Researcher: The target is the thiamine biosynthesis protein ThiS from Bacillaceae: MEVKINGQLVTVPDNVMTIDDLVHHFKLKNRTVMVEHNHIILRTNEHEKVTVANGDTIELVQFVGGG

The starting antibody Fv, with heavy (H:) and light (L:) chains each numbered sequentially, is: VH: EVQLVQSGAEVKKPGSSVKVSCKASGGLHSDSGISWVRQAPGQGLEWMGVILHMDGRTNYAQKFQGRVTITADESTSTAYMELSSLRSEDTAVYYCARLDIYGGAIDSWGQGTLVTVSS VL: NFMLTQPHSVSESPGKTVTISCTRSSGSIGSIPVQWYQQRPGSAPTTVIYENSKRPSGVPDRFSGSIDSSSNSASLTISGLKTEDEADYYCQSFLGYSAIMVFGGGTKLTVL

A model of the two together, with the target as the first chain:
């Protein structure tokens, strides 16, 4: 499927089903990533519940430092 | 514990704008956000929006979309809420609140800022 | 969009137990976390319950939160009521999996 990730059109494998899968596909950890899905900020503990669909717009921002 | 200290009370005319500041004594942490909540006299709590300080992403309540702008200045550890086109029904106490982005819990509240809109 | 409906007021005597309800108008309350806030007169709110039933550090265990799926409601229960518990109480939930918050209308607790 095709999704827009950080402003770039990306083809992701069909086995990427959730935001959690997408974060792992990029070799990131969910607790260190903020996700905006279709312009909506997600609660980090809900990434595994949010489905990725063809044509989605996703912002992945890795944060550092914070307590 | 983090302390949130807000700017002082303001009196505004209808049609003007107000900008309320919220300084975090422990800094704006990358894994947190600042939410803005208001309370009209004798009324309940009303969510206005949130900012994640790490890159300035925001979400606004639909009611305030187009009138509210939430910003943050990481160098001063200060978030701001600006509300434009003020009306008398915008008279309220405005709170900032620190949001843990993991579960969305609020773990600290500012003292509140009274904004009075009168002619 | 949904609403959280609370009773306008409740009252009970010191030492007794009170329950404040929070009913969700659409969508399941049980799958989306509920928070509870206490606001004493002239003060900012403070969190007393988060994630349905968890207490922040410093909140006494006589405060408890629960979910009733059959009535699509959350409840804040305060046992061993003290006069200092006299305050307004707000429930809050989220629009789906987002960080967008929705507050209930608030409940005034009077301790007689």
């Amino acid at each position: 499927m095709e999704v827009k990730i950080n402003g770039q059109l990306v083809t992701v494998p069909d086995n990427v089903m959730t935001i959690d899968d997408l974060v792992h596909h990029f070799k990131l950890k969910n607790r260190t990533v903020m996700v905006e899905h279709n312009h909506i900020i997600l609660r980090t503990n809900e990434h595994e519940k949010v489905t990725v669909a063809n044509g989605d717009t996703i912002e992945l921002v890795q944060f550092v430092g914070g307590g | 514990e983090v302390q949130l200290v807000q700017s002082g009370a303001e009196v505004k005319k209808p049609g003007s704008s107000v900008k309320v500041s919220c300084k975090a004594s422990g800094g704006l942490h990358s894994d947190s956000g600042i939410s803005w909540v208001r309370q009209a006299p004798g009324q309940g709590l009303e969510w206005m929006g949130v900012i994640l300080h790490m890159d300035g992403r925001t979400n606004y309540a639909q009611k305030f979309q187009g009138r509210v702008t939430i910003t943050a200045d990481e160098s001063t550890s200060t978030a701001y809420m600006e509300l434009s086109s003020l009306r008398s029904e915008d008279t309220a106490v405005y709170y900032c609140a620190r949001l843990d982005i993991y579960g969305g819990a609020i773990d600290s509240w500012g003292q509140g800022t009274l904004v009075t809109v009168s002619s | 969009n949904f609403m959280l409906t609370q009773p306008h007021s409740v009252s009970e005597s010191p030492g007794k137990t009170v329950t404040i309800s929070c009913t969700r108008s659409s969508g399941s309350i049980g799958s989306i976390p509920v928070q509870w806030y206490q606001q004493r007169p002239g003060s900012a709110p403070t969190t007393v319950i988060y994630e349905n039933s968890k207490r922040p550090s410093g909140v006494p265990d006589r405060f408890s939160g629960s979910i009733d799926s059959s009535s699509n409601s959350a409840s804040l229960t305060i046992s061993g009521l003290k006069t200092e518990d006299e305050a307004d109480y707000y429930c809050q939930s989220f629009l789906g999996y987002s960080a967008i918050m929705v507050f209930g209308g608030g409940t005034k607790l009077t301790v007689l």

All structures and effects of replacements are computed predictions rather than measurements.

Tell me plainly whether H:serine 30 to aspartate, with L:phenylalanine 94 to tyrosine, helps or harms binding.

Modeller: Harms, by prediction, so the start remains the running best. H:Ser30 in CDR-H1 rests against the target's Phe63 and hydrogen-bonds to its Val64 backbone, while L:Phe94 in CDR-L3 lies against its Arg43. The variant has no reliable placement, and the two effects cannot be separated.

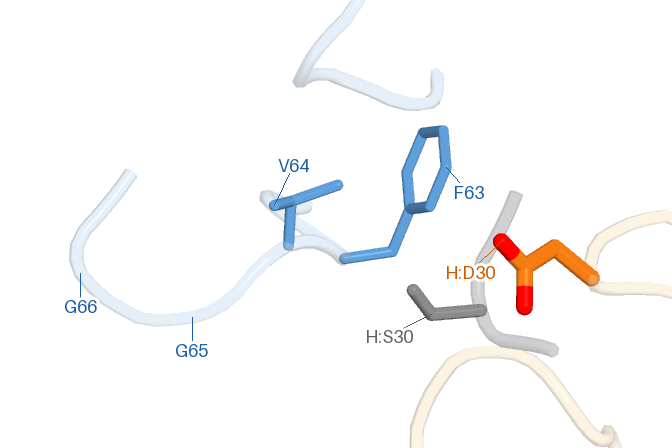
H:serine 30 to aspartate near Phe63 and Val64, with the old side chain gray, the new one orange and target residues blue. The close-ups each come from a single predicted structure, whose polar contacts are dashed; the discussion ignores those that don't recur across predictions.

Researcher: If the running best acquires H:methionine 54 to valine, which direction does binding move?

Modeller: Upward, most likely, and the replacement is kept. This CDR-H2 residue trades target Met34 for Val61 while still touching Phe63. A compact, branched side chain may fit that hydrophobic patch better than flexible methionine.

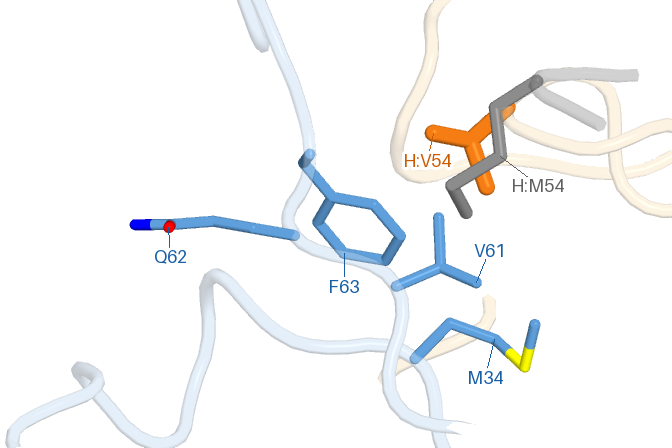
H:methionine 54 to valine beside target Met34, Val61 and Phe63.

Researcher: Would H:serine 30 to aspartate, H:leucine 52 to isoleucine and H:aspartate 55 to leucine hurt how this binder sticks?

Modeller: No, they are predicted to help greatly, and all are carried forward. H:Asp30 keeps target Phe63, and H:Ile52 keeps Met34 and Ile41. Where H:Asp55 touches only Val61, H:Leu55 also reaches Met34, Val35 and Ile41. Swapping a charge for hydrocarbon on this greasy surface plausibly helps, though no single replacement can take the credit.

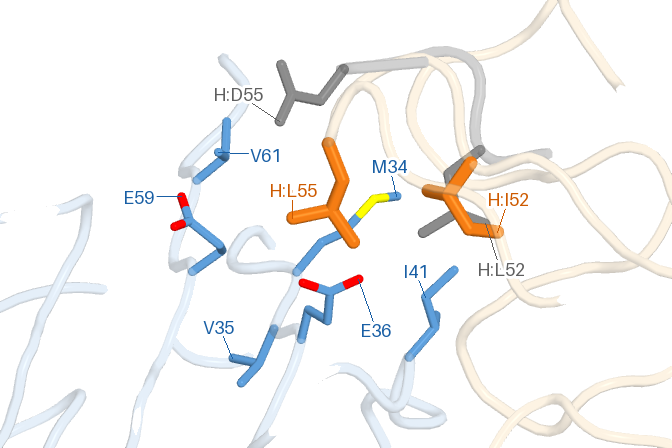
H:aspartate 55 to leucine and H:leucine 52 to isoleucine near target Met34, Val35, Ile41 and Val61.

Researcher: Do H:isoleucine 52 to serine, H:arginine 57 to phenylalanine and L:phenylalanine 94 to histidine help or harm?

Modeller: They harm predicted binding severely and are dropped. In the running best, H:Ile52 covers target Met34 and Ile41, H:Arg57 forms salt bridges with Glu36 and Glu59, and L:Phe94 meets Arg43. No dependable complex emerges, perhaps because hydrophobic packing and charge pairing are removed together.

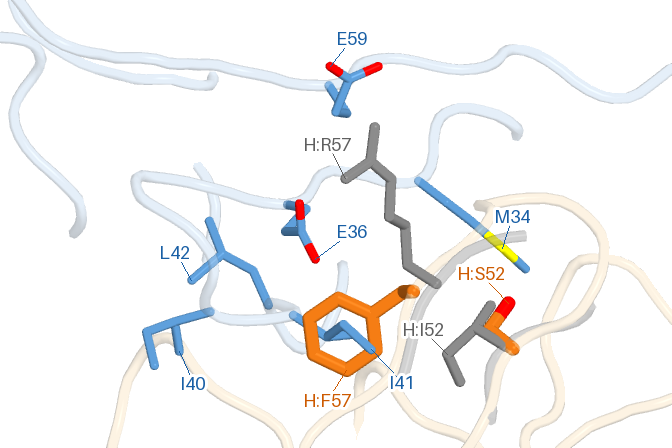
H:arginine 57 to phenylalanine and H:isoleucine 52 to serine, overlaid on the earlier pose near target Met34, Glu36, Ile41 and Glu59.

Researcher: Suppose the only replacement is H:arginine 57 to asparagine. Where does binding go?

Modeller: Downward, most likely, so arginine stays. Asparagine hydrogen-bonds to target Glu36, but loses the salt bridges and no longer reaches Ile41 or Glu59. This acidic spot seems to suit a long, positive side chain from CDR-H2.

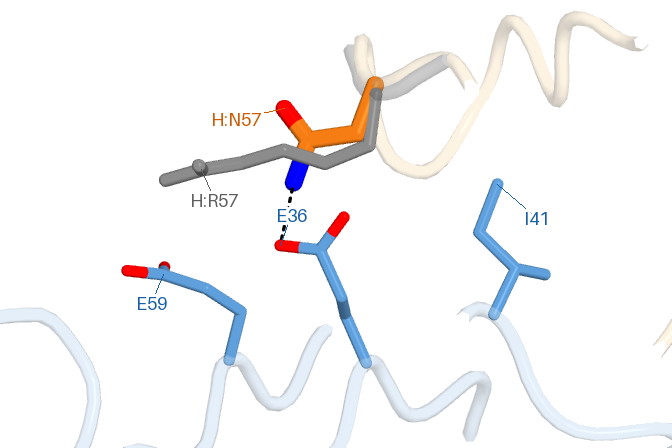
H:arginine 57 to asparagine with target Glu36, Ile41 and Glu59.

Researcher: Would H:leucine 55 to tyrosine hurt?

Modeller: Yes, it's predicted to hurt, and leucine remains. Tyrosine holds on to target Met34 and Val61 but gives up Val35 and Ile41, and H:Arg57 also leaves Ile41. The flat ring probably fits this surface less closely.

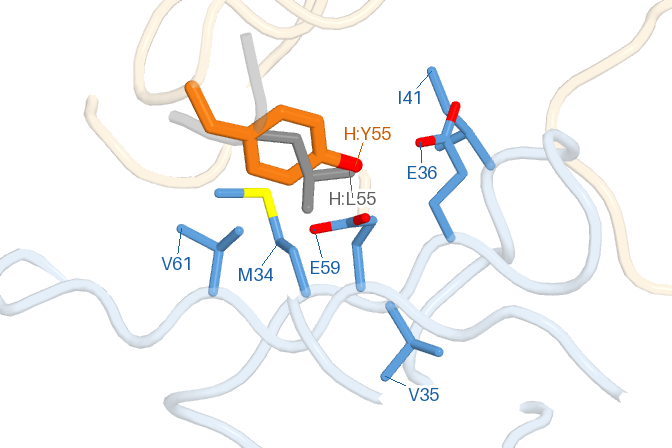
H:leucine 55 to tyrosine among target Met34, Val35, Ile41 and Val61.

Researcher: Tell me whether H:glycine 104 to proline helps or harms.

Modeller: Harms, by a large predicted margin, so glycine stays. Either residue only grazes target Arg43, but nearby in CDR-H3, H:Ile101 and H:Tyr102 lose their backbone hydrogen bonds with Thr44. Proline's rigidity may reshape the loop, and new contacts, including a bond from H:Tyr102 to the Arg31 backbone, apparently fail to compensate.

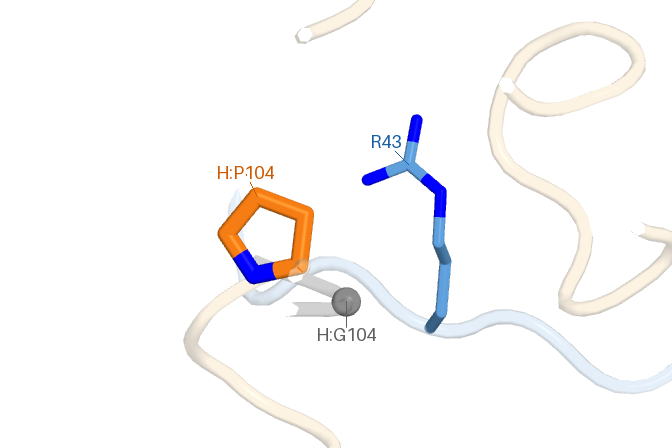
H:glycine 104 to proline beside target Arg43.

Researcher: With H:isoleucine 52 to leucine and L:phenylalanine 94 to tyrosine, which way would binding move?

Modeller: Sharply downward, the prediction says, and the pair is not kept. The variant cannot be placed with confidence, so the fate of the contacts with target Met34, Ile41 and Arg43 is unknown. Since the start accommodates H:Leu52, and the earlier L:Tyr94 variant also lacks a clear placement, suspicion falls on tyrosine's added hydroxyl.

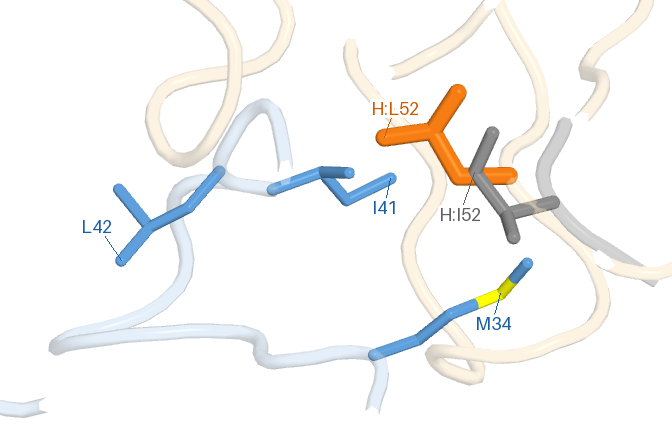
H:isoleucine 52 to leucine, superimposed on the earlier pose near target Met34, Ile41 and Leu42.

Researcher: Would L:tyrosine 97 to leucine weaken the binder's hold?

Modeller: Yes, it's expected to, so tyrosine stays. Both residues lie against target Glu46, Lys49 and Val50 and make a backbone hydrogen bond with Arg43, with small shifts elsewhere. The contacts don't explain the decline, though a ring may cover that surface better.

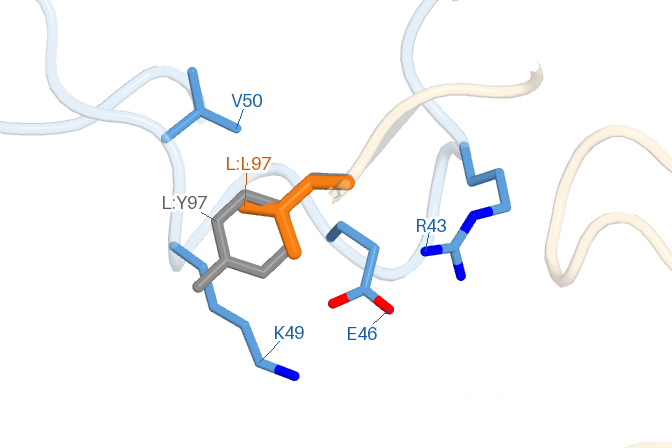
L:tyrosine 97 to leucine with target Arg43, Glu46, Lys49 and Val50.

Researcher: Plainly, do H:isoleucine 52 to leucine and H:valine 54 to isoleucine help or harm?

Modeller: They help predicted binding, and both join the running best. H:Leu52 keeps target Met34 and Ile41, while H:Ile54 adds Phe63 to the Met34 and Val61 that valine touches in this background. Neighboring H:Leu55 trades Ile41 for Glu59 and Leu60. The pair may fill the hydrophobic patch more fully, but their shares are unresolved.

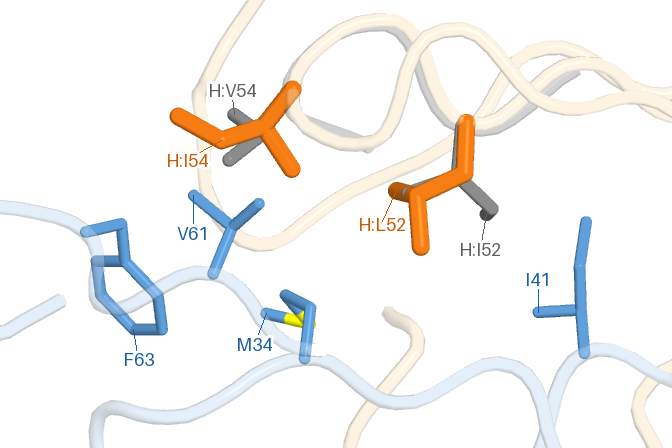
H:valine 54 to isoleucine and H:isoleucine 52 to leucine near target Met34, Ile41, Val61 and Phe63.

Researcher: Imagine adding H:leucine 55 to tryptophan, H:isoleucine 101 to valine and L:tyrosine 97 to leucine. Where does binding head?

Modeller: Far downward, as modelled, so none is kept. Each position retains its partners, and tryptophan even adds target Glu36. However, H:Ile54 loses Val61, H:Arg57 loses Ile41, and H:Tyr102 loses a hydrogen bond to Asn45. The bulky ring may displace its neighbors, although L:Leu97 is already unfavorable alone.

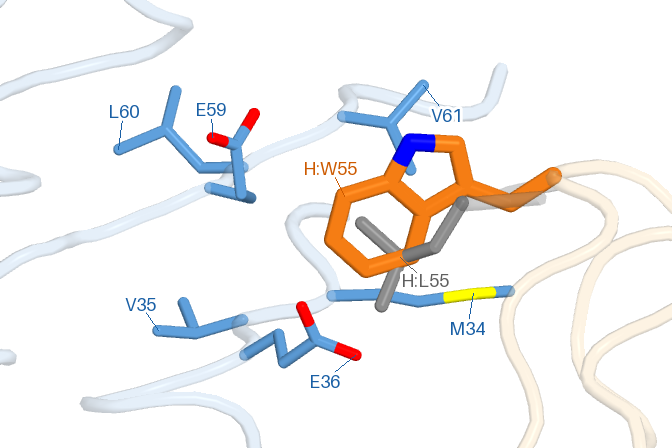
H:leucine 55 to tryptophan among target Met34, Val35, Glu36, Glu59, Leu60 and Val61.

Researcher: Would H:aspartate 31 to tryptophan hurt how it sticks?

Modeller: Yes, it's predicted to hurt, and aspartate remains. Either side chain touches target Phe63 from CDR-H1, but with tryptophan, H:Ile54 loses Val61 and H:Ile101 loses Met34. The extra bulk seems to disturb packing without finding new partners.

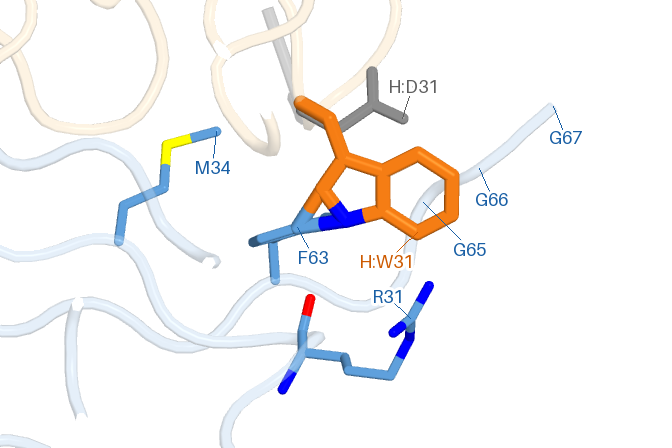
H:aspartate 31 to tryptophan near target Arg31, Met34 and Phe63.

Researcher: Does H:isoleucine 54 to valine, with H:arginine 57 to glutamine, help or harm?

Modeller: Harms, heavily in the prediction, so the running best stands. Valine keeps target Val61 but lets go of Met34 and Phe63. Glutamine still touches Glu36 and Ile41, but loses Glu59 and, being neutral, forms no salt bridges. Both losses plausibly contribute.

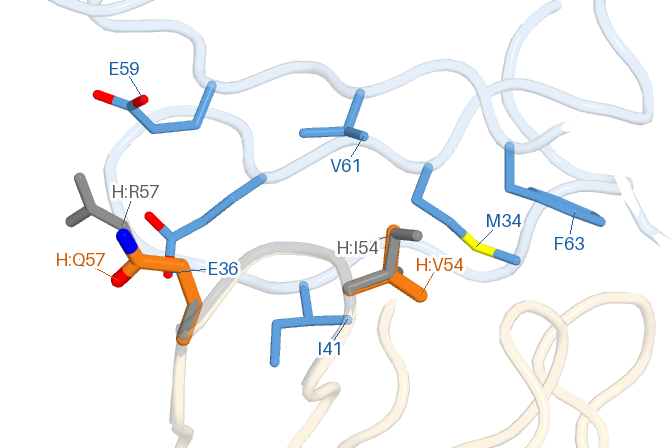
H:arginine 57 to glutamine and H:isoleucine 54 to valine with target Met34, Glu36, Glu59, Val61 and Phe63.

Researcher: If the running best takes H:valine 50 to methionine, H:arginine 57 to tyrosine and L:alanine 99 to leucine, which way does binding move?

Modeller: Steeply downward, by prediction, and all are discarded. H:Val50 only brushes target Ile41, and methionine finds no stable partner. H:Tyr57 hydrogen-bonds to the His39 and Ile41 backbone but forfeits the salt bridges. L:Leu99 touches Arg43, losing alanine's packing and backbone bond with Ile41. H:Leu52 and H:Ile54 also shed hydrophobic contacts, so the cause may be shared.

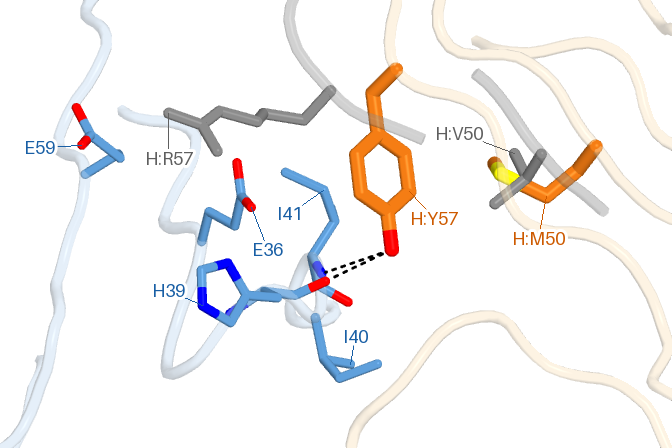
H:arginine 57 to tyrosine and H:valine 50 to methionine near target Glu36, His39, Ile41 and Glu59.

Researcher: Would H:tyrosine 102 to leucine, L:phenylalanine 94 to histidine and L:tyrosine 97 to phenylalanine hurt?

Modeller: Yes, they're predicted to hurt badly, and none carries forward. In the running best, H:Tyr102 lies against target Thr44 and Asn45, L:Phe94 against Arg43, and L:Tyr97 against Glu46, Lys49 and Val50. Altering these rings together leaves no trustworthy structure from which to assign blame.

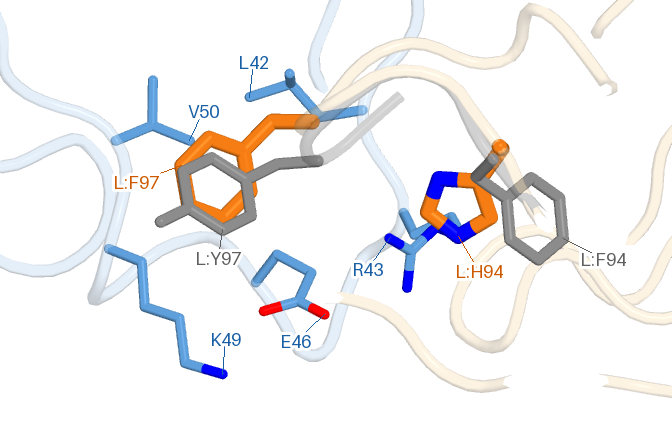
L:tyrosine 97 to phenylalanine and L:phenylalanine 94 to histidine, overlaid on the earlier pose near target Arg43, Glu46, Lys49 and Val50.

Researcher: Tell me plainly whether L:phenylalanine 94 to glutamine helps or harms.

Modeller: Harms, and the predicted loss is large, so phenylalanine stays. This replacement alone leaves the binder's placement uncertain. The phenyl ring may support target Arg43 through a cation–pi interaction in a snug, nonpolar space. That would also fit the poor showing of the variants carrying histidine or tyrosine here.

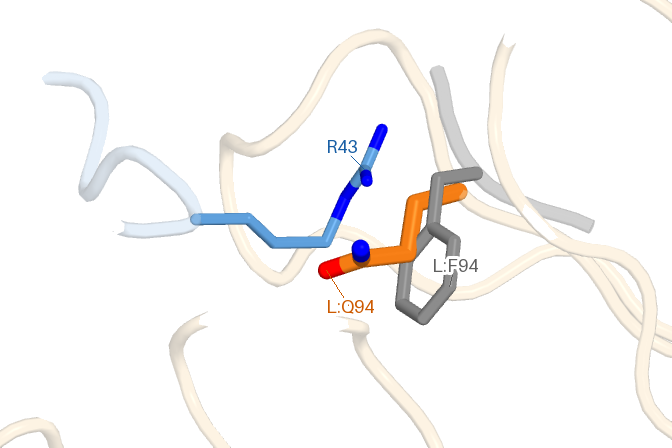
L:phenylalanine 94 to glutamine, superimposed on the earlier pose beside target Arg43.

Researcher: Which design comes out best overall?

Modeller: This one: VH: EVQLVQSGAEVKKPGSSVKVSCKASGGLHDDSGISWVRQAPGQGLEWMGVILHILGRTNYAQKFQGRVTITADESTSTAYMELSSLRSEDTAVYYCARLDIYGGAIDSWGQGTLVTVSS VL: NFMLTQPHSVSESPGKTVTISCTRSSGSIGSIPVQWYQQRPGSAPTTVIYENSKRPSGVPDRFSGSIDSSSNSASLTISGLKTEDEADYYCQSFLGYSAIMVFGGGTKLTVL

It differs from the start by H:serine 30 to aspartate, H:methionine 54 to isoleucine and H:aspartate 55 to leucine, with H:Leu52 back as it began. Its predicted binding is far better, and its interface is modelled with confidence.

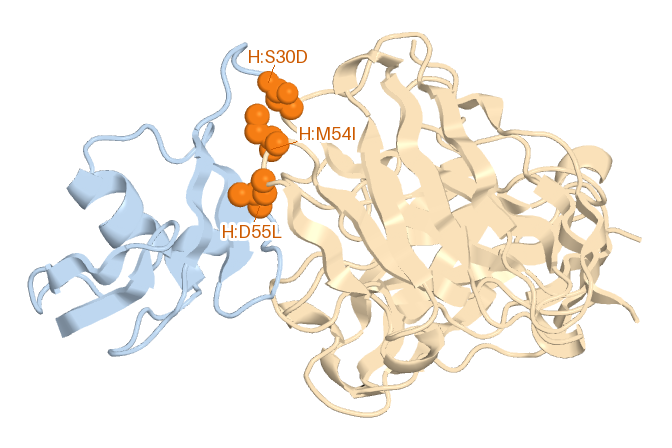
The whole final complex, with the target pale blue, the binder pale orange and side chains that differ from the start as orange spheres.

Researcher: What does this target want from a binder?

Modeller: The predictions favor medium-sized, branched hydrophobic side chains in CDR-H2, with H:Leu52, H:Ile54 and H:Leu55 covering target Met34, Val35, Ile41, Val61 and Phe63. Beside them, they favor long, positive H:Arg57 pairing with Glu36 and Glu59. In the light chain they favor aromatic rings, with L:Phe94 against Arg43 and L:Tyr97 across Glu46, Lys49 and Val50.

The modelled interface also uses hydrogen bonds to the target's backbone, from H:Asn59 to His39 and Ile41, L:Ala99 to Ile41, L:Tyr97 to Arg43, H:Ile101 to Thr44, and H:Tyr102 to Asn45, so loop shape appears worth preserving. The predictions argue against proline in place of H:Gly104, large rings in place of H:Asp31 or H:Leu55, neutral substitutes for H:Arg57, and more polar substitutes for L:Phe94.